A single tyrosine is the only aromatic residue in this site on a DUF5666 domain-containing protein, a surface of strands and loops rich in threonine and arginine. The binder is a 63-residue minibinder. Every structure and outcome here is computed, and none rests on a binding measurement.

Target: MVGVLAATSLTTGCVAGALDPATQQASPPSPSASVSPSPAPSELTVTPAPGEPRIATLSSIRGAASTEPAPTRTGRVAVYIRCFGDDIITVEIENSATITQRCLLDAGDPGTRNTLDIVGEEVRVTGTADVDNLWAIAVTEIPAD

Starting binder: MKLKKDGFELYVEDGILKVDIPYAGRETYIKYDPEKIKNMTDEEIEELFQEVYDSYVEYYNRQ

Binder strand 4 pairs with the target strand around T98 and T100. Binder helix 2 lies along target residues 110 to 115, with its Y59 against that tyrosine, Y80. Each mutant is compared with the parent, the best design so far. Mutations are always in the binder.

## Mutant 1

A24L, K31R and S55E together are predicted to diminish binding. Binder A24 rests against target R102 and L104, whereas leucine finds no lasting contact. R31 keeps the backbone hydrogen bond to target T98, and E55 turns a hydrogen bond with target R113 into a salt bridge. The lost loop packing may outweigh the new charge pair.

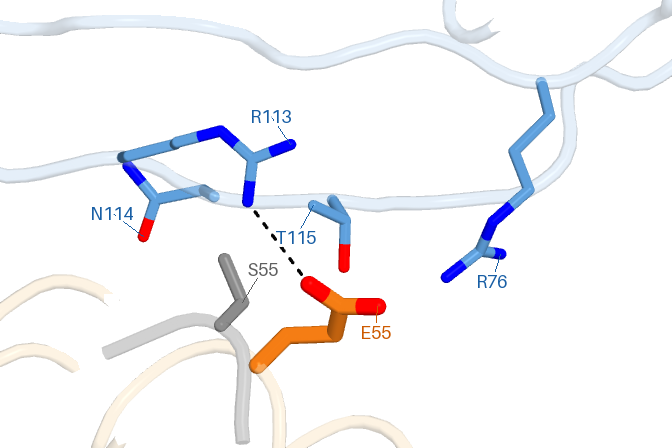
S55E near target R113 and T115, with the old side chain gray, the new one orange and target residues blue. Throughout, dashed lines are the polar contacts of just the one model drawn; the text follows the consensus of the predictions, so the two can differ.

## Mutant 2

Y32F, E51H and Y56L rank far lower. F32 packs more closely on target A97 and L116, but H51 gives up the salt bridge to target R76, and L56 cannot hydrogen-bond to target N114. Trading these polar links for packing plausibly contributes.

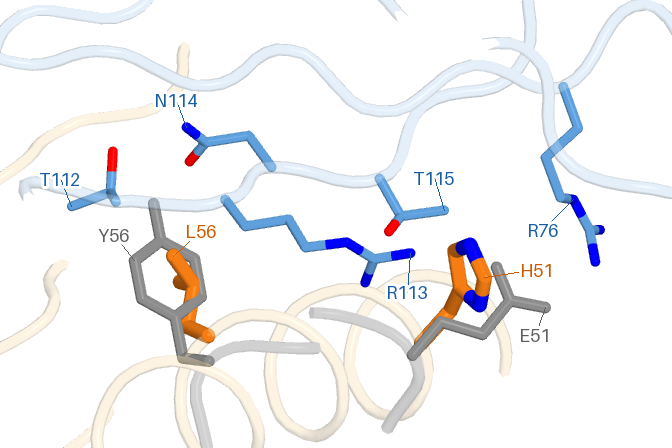
Y56L and E51H beside target R76, T112 and N114.

## Mutant 3

With A24K, Y32M and K36Q, the design underperforms in silico. K24 gains a salt bridge to target D106 but leaves R102, and M32 only grazes target S96. In helix 1, Q36 loses the lysine's hold on target S96, V119 and the D117 backbone, which may leave that end less secure.

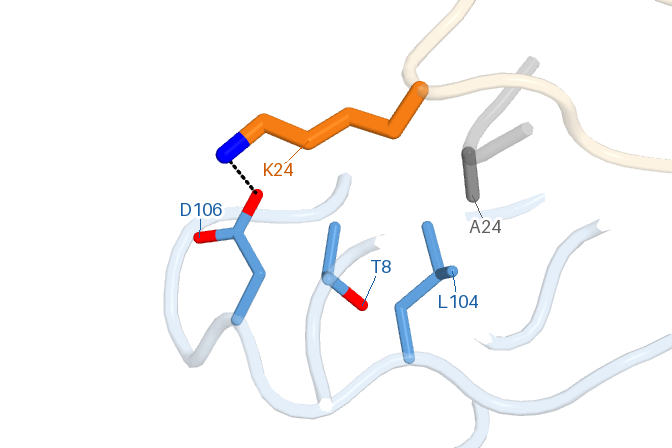
A24K near target L104 and D106, with the old binder laid onto the new pose.

## Mutant 4

Y56D alone is predicted to be deleterious. The tyrosine packs on target T112 and hydrogen-bonds to N114, while aspartate merely brushes T112 and R113. It is probably too short to do either job, despite the attractive charge of R113.

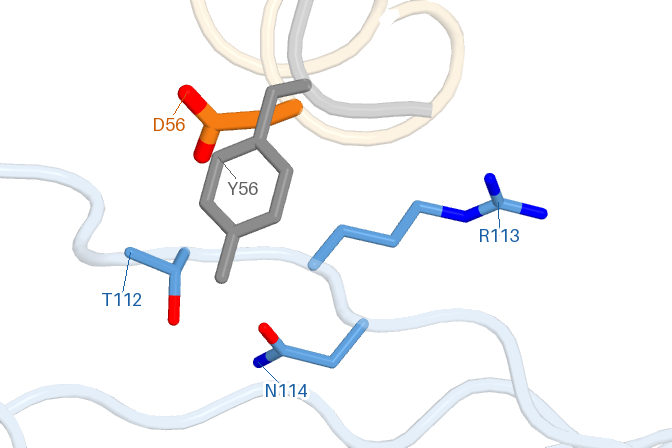
Y56D beside target T112, R113 and N114.

## Mutant 5

E27F, Y29R and S55I are predicted to impair binding severely. F27 loses packing on target I88 and the salt bridge to R102. R29 keeps only its backbone pairing with target T100, and I55 has no hydroxyl to offer target R113. With three positions losing contacts, the cause cannot be singled out.

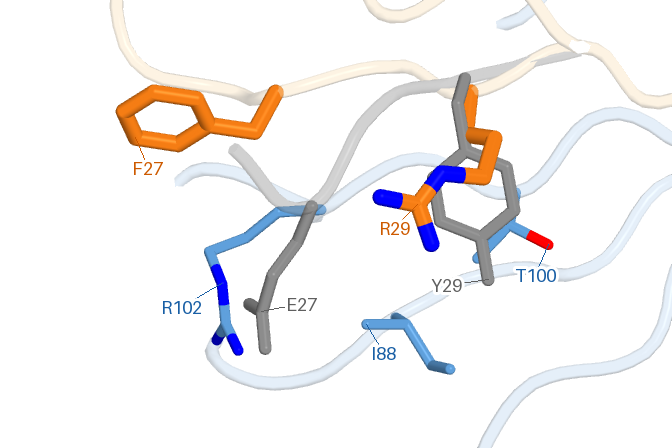
E27F and Y29R near target I88, T100 and R102.

## Mutant 6

The combination of K36F, E58P and Y59R ranks much lower. F36 still packs around target S96 and V119, but R59 abandons the tyrosine's broad contact with target Y80, P110, T112 and R113. Position 58 has no stable target contact either way, though proline could distort helix 2. Both helix 2 mutations are plausible causes.

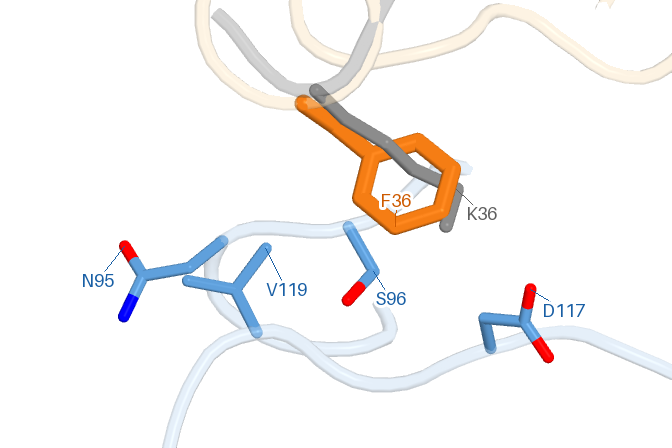
K36F among target S96, D117 and V119.

## Mutant 7

A24V by itself is predicted to diminish binding. Valine loses target R102 and only skims L104, and distant binder D33 lets go of target N95 and S96. A branched side chain may fit this loop poorly and disturb the strand pairing.

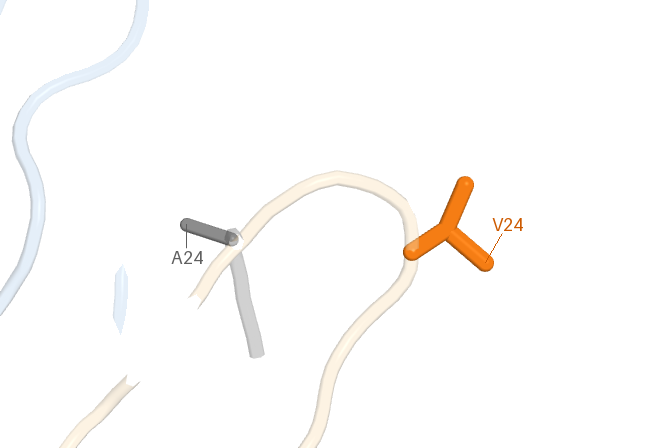
A24V, with the old binder laid onto the new pose and no target residue close enough to draw.

## Mutant 8

Y29H, Y32V and D33S underperform by a wide margin in silico. H29 retains backbone pairing with target T100 but loses the side-chain contacts. V32 stays marginal, and S33 keeps target S96 while adding a hydrogen bond to the N95 backbone. Binder E27 also loses its salt bridge. The thinner contact at T100 is one possible explanation.

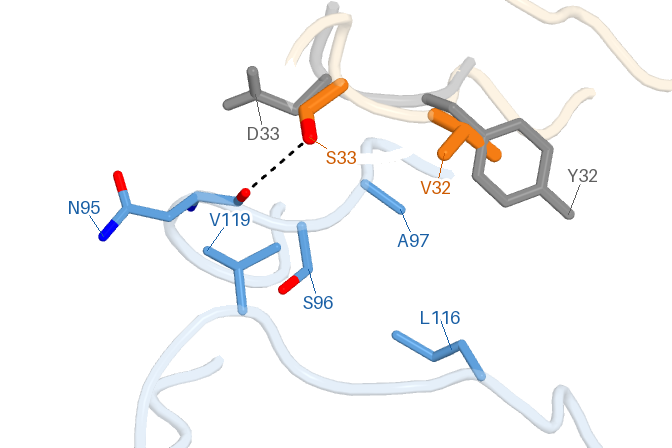
D33S and Y32V near target N95, S96 and A97.

## Mutant 9

T28N, Y32A and Y59F rank lower. N28 swaps a hydrogen bond to the target R102 backbone for one to N114, and A32 packs on target A97. F59 preserves the ring's packing but cannot hydrogen-bond to the target P110 backbone. The pose shifts and binder Y29 stops packing on target T100, so the cost may be spread out.

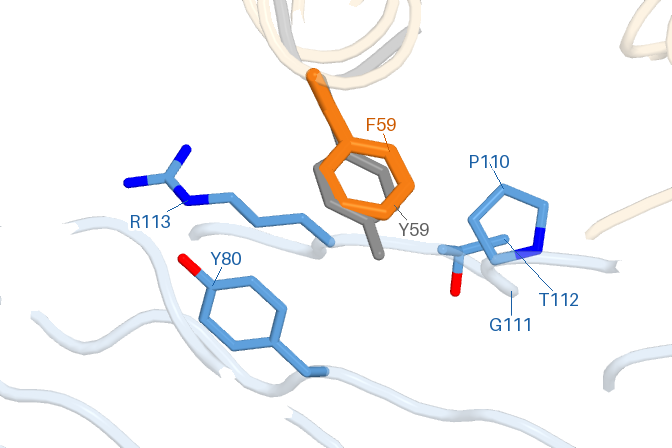
Y59F against target Y80, P110, T112 and R113.

## Mutant 10

E27F, this time alone, is predicted to improve binding, and the mutant becomes the parent. The salt bridge to target R102 and packing on I88 give way to a backbone hydrogen bond with R102. Binder R26 now settles against target Q101 and G111. The gain seems to come from extended strand pairing, since the ring shows no packing on the target. This suggests that mutant 5 suffers from its other mutations.

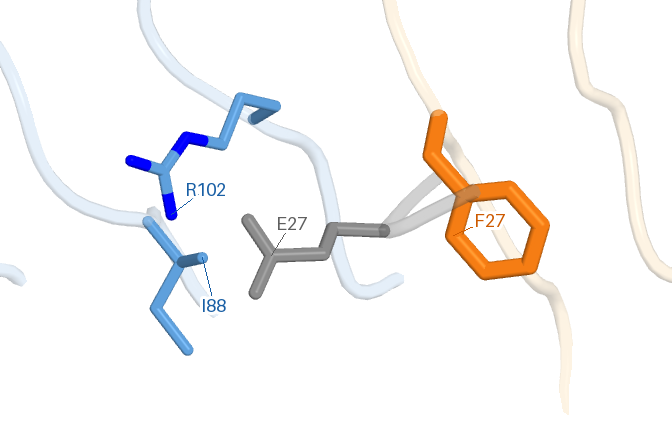
E27F near target I88 and R102.

## Mutant 11

K31E is predicted to be neutral, so the parent stays. Both residues hydrogen-bond to target T98 through the backbone, which probably explains why reversing the charge matters so little.

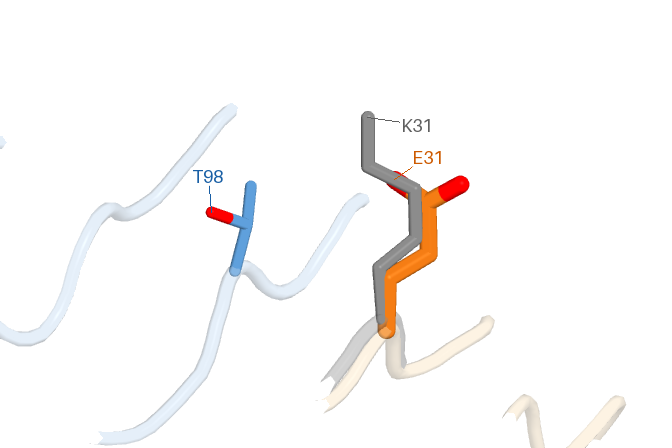
K31E opposite target T98.

## Mutant 12

Y29D, I30L and Y32G rank far lower, and no reliable binding pose emerges. In the parent, Y29 pairs with target T100, I30 packs on I99, and Y32 lightly touches A97 and its neighbours. Aspartate and glycine are poor strand formers, so strand 4 itself may be destabilized.

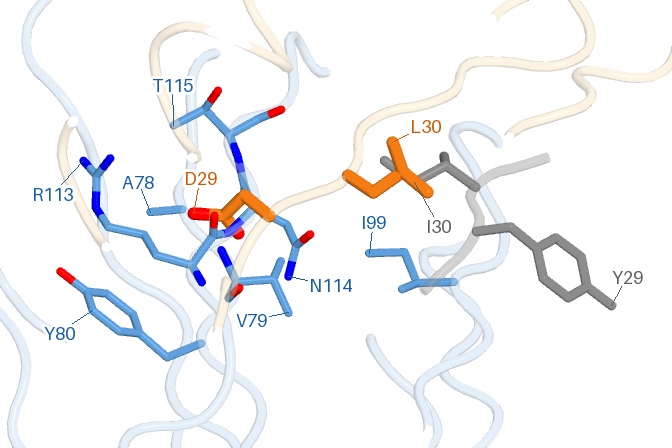
I30L and Y29D with target Y80, I99 and neighbours, the mutant laid onto the parent's pose.

## Mutant 13

K31E, K36M and Y56H are predicted to boost binding, and all three carry forward. E31 keeps its pairing with target T98. M36 loses the hydrogen bond to the target D117 backbone but packs on V119 as well as S96. H56 retains packing on target T112 and the hydrogen bond to N114, while binder S55 gains a bond to the R113 backbone. Because K31E alone is neutral, the benefit probably involves M36, H56 or both.

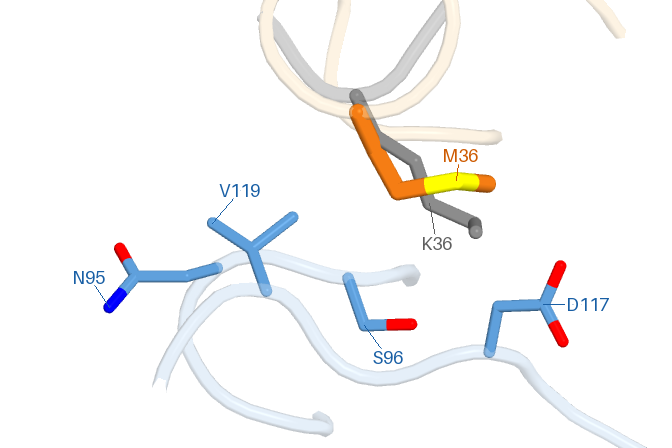
K36M beside target S96, D117 and V119.

## Mutant 14

For T28S, I30L and the reversion H56Y, the prediction is sharply impaired binding. S28 exchanges packing on target Q101 for a hydrogen bond to the T100 backbone. L30 still meets target I99, and Y56 keeps T112 and N114, but binder S55 loses bonds to the target R113 backbone and T115. Threonine and isoleucine are beta-branched and favor strands, so replacing both may loosen strand 4.

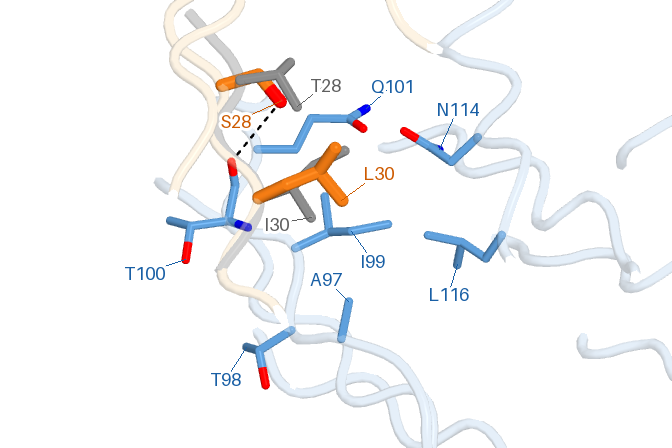
I30L and T28S opposite target I99, T100 and Q101.

## Mutant 15

T28S, Y29L and I30L are predicted to be strongly deleterious. The parent's residues engage target Q101, T100 and I99 respectively, but the mutant has no dependable pose in which to compare contacts. The result again suggests a sensitive strand centre, without isolating one mutation.

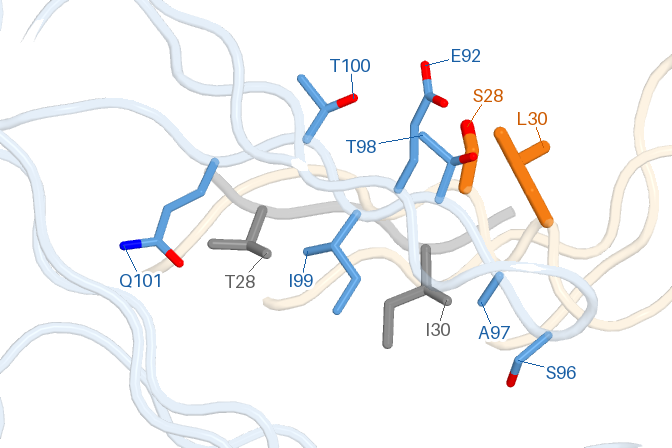
I30L and T28S near target I99 and Q101, with the mutant laid onto the parent's pose.

## Mutant 16

R62K ranks about level with the parent and is not kept. Binder R62 sits near the like-charged target R113, whereas lysine makes no persistent contact. Any repulsion relieved appears to be minor.

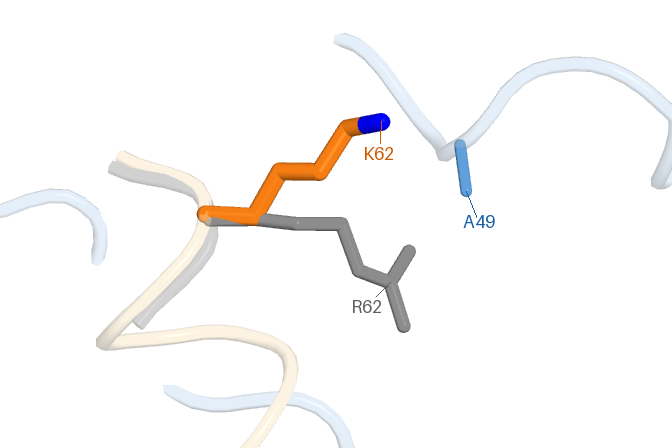
R62K with target A49.

## The final design

The best design is mutant 13, which carries E27F, K31E, K36M and Y56H. It ranks far higher than the start, with a confidently predicted interface.

Final binder: MKLKKDGFELYVEDGILKVDIPYAGRFTYIEYDPEMIKNMTDEEIEELFQEVYDSHVEYYNRQ

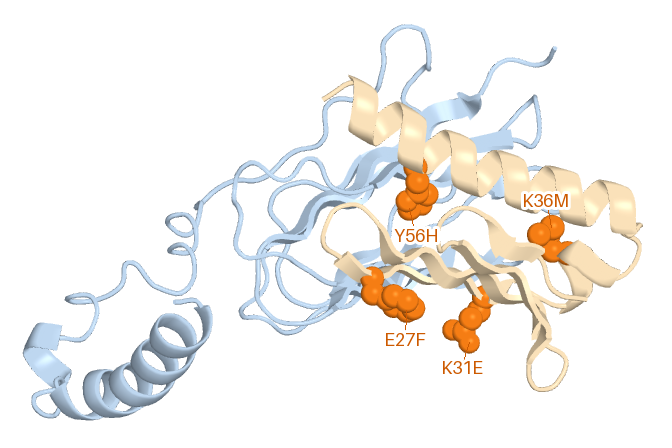
The final complex, with the target pale blue, the binder pale orange and side chains that differ from the start as orange spheres.

## What the target wants

The predictions favor a binder strand whose backbone pairs with target R102, T100, T98 and S96, through binder positions 27, 29, 31 and 33. Phenylalanine is preferred to glutamate at 27, and 31 accepts either charge. Keep T28, Y29 and I30, whose side chains meet target Q101, T100 and I99. Every mutant changing 29 or 30 ranks far lower, although neither is changed alone. At the ends, the best design puts R26 against target D109 and G111, and hydrophobic M36 against V119.

On helix 2, the predictions favor a hydrogen-bonding ring at 56, histidine or tyrosine, that reaches target T112 and N114. The best design also retains acidic E51 for target R76, small polar S55 for R113 and T115, and Y59 for Y80 and P110, though only combined mutations test these.

The models argue against larger residues at 24, aspartate at 56, and probably anything that weakens strand 4 or breaks helix 2. An added salt bridge is no guarantee of a higher rank, and one of the predicted gains here gives one up.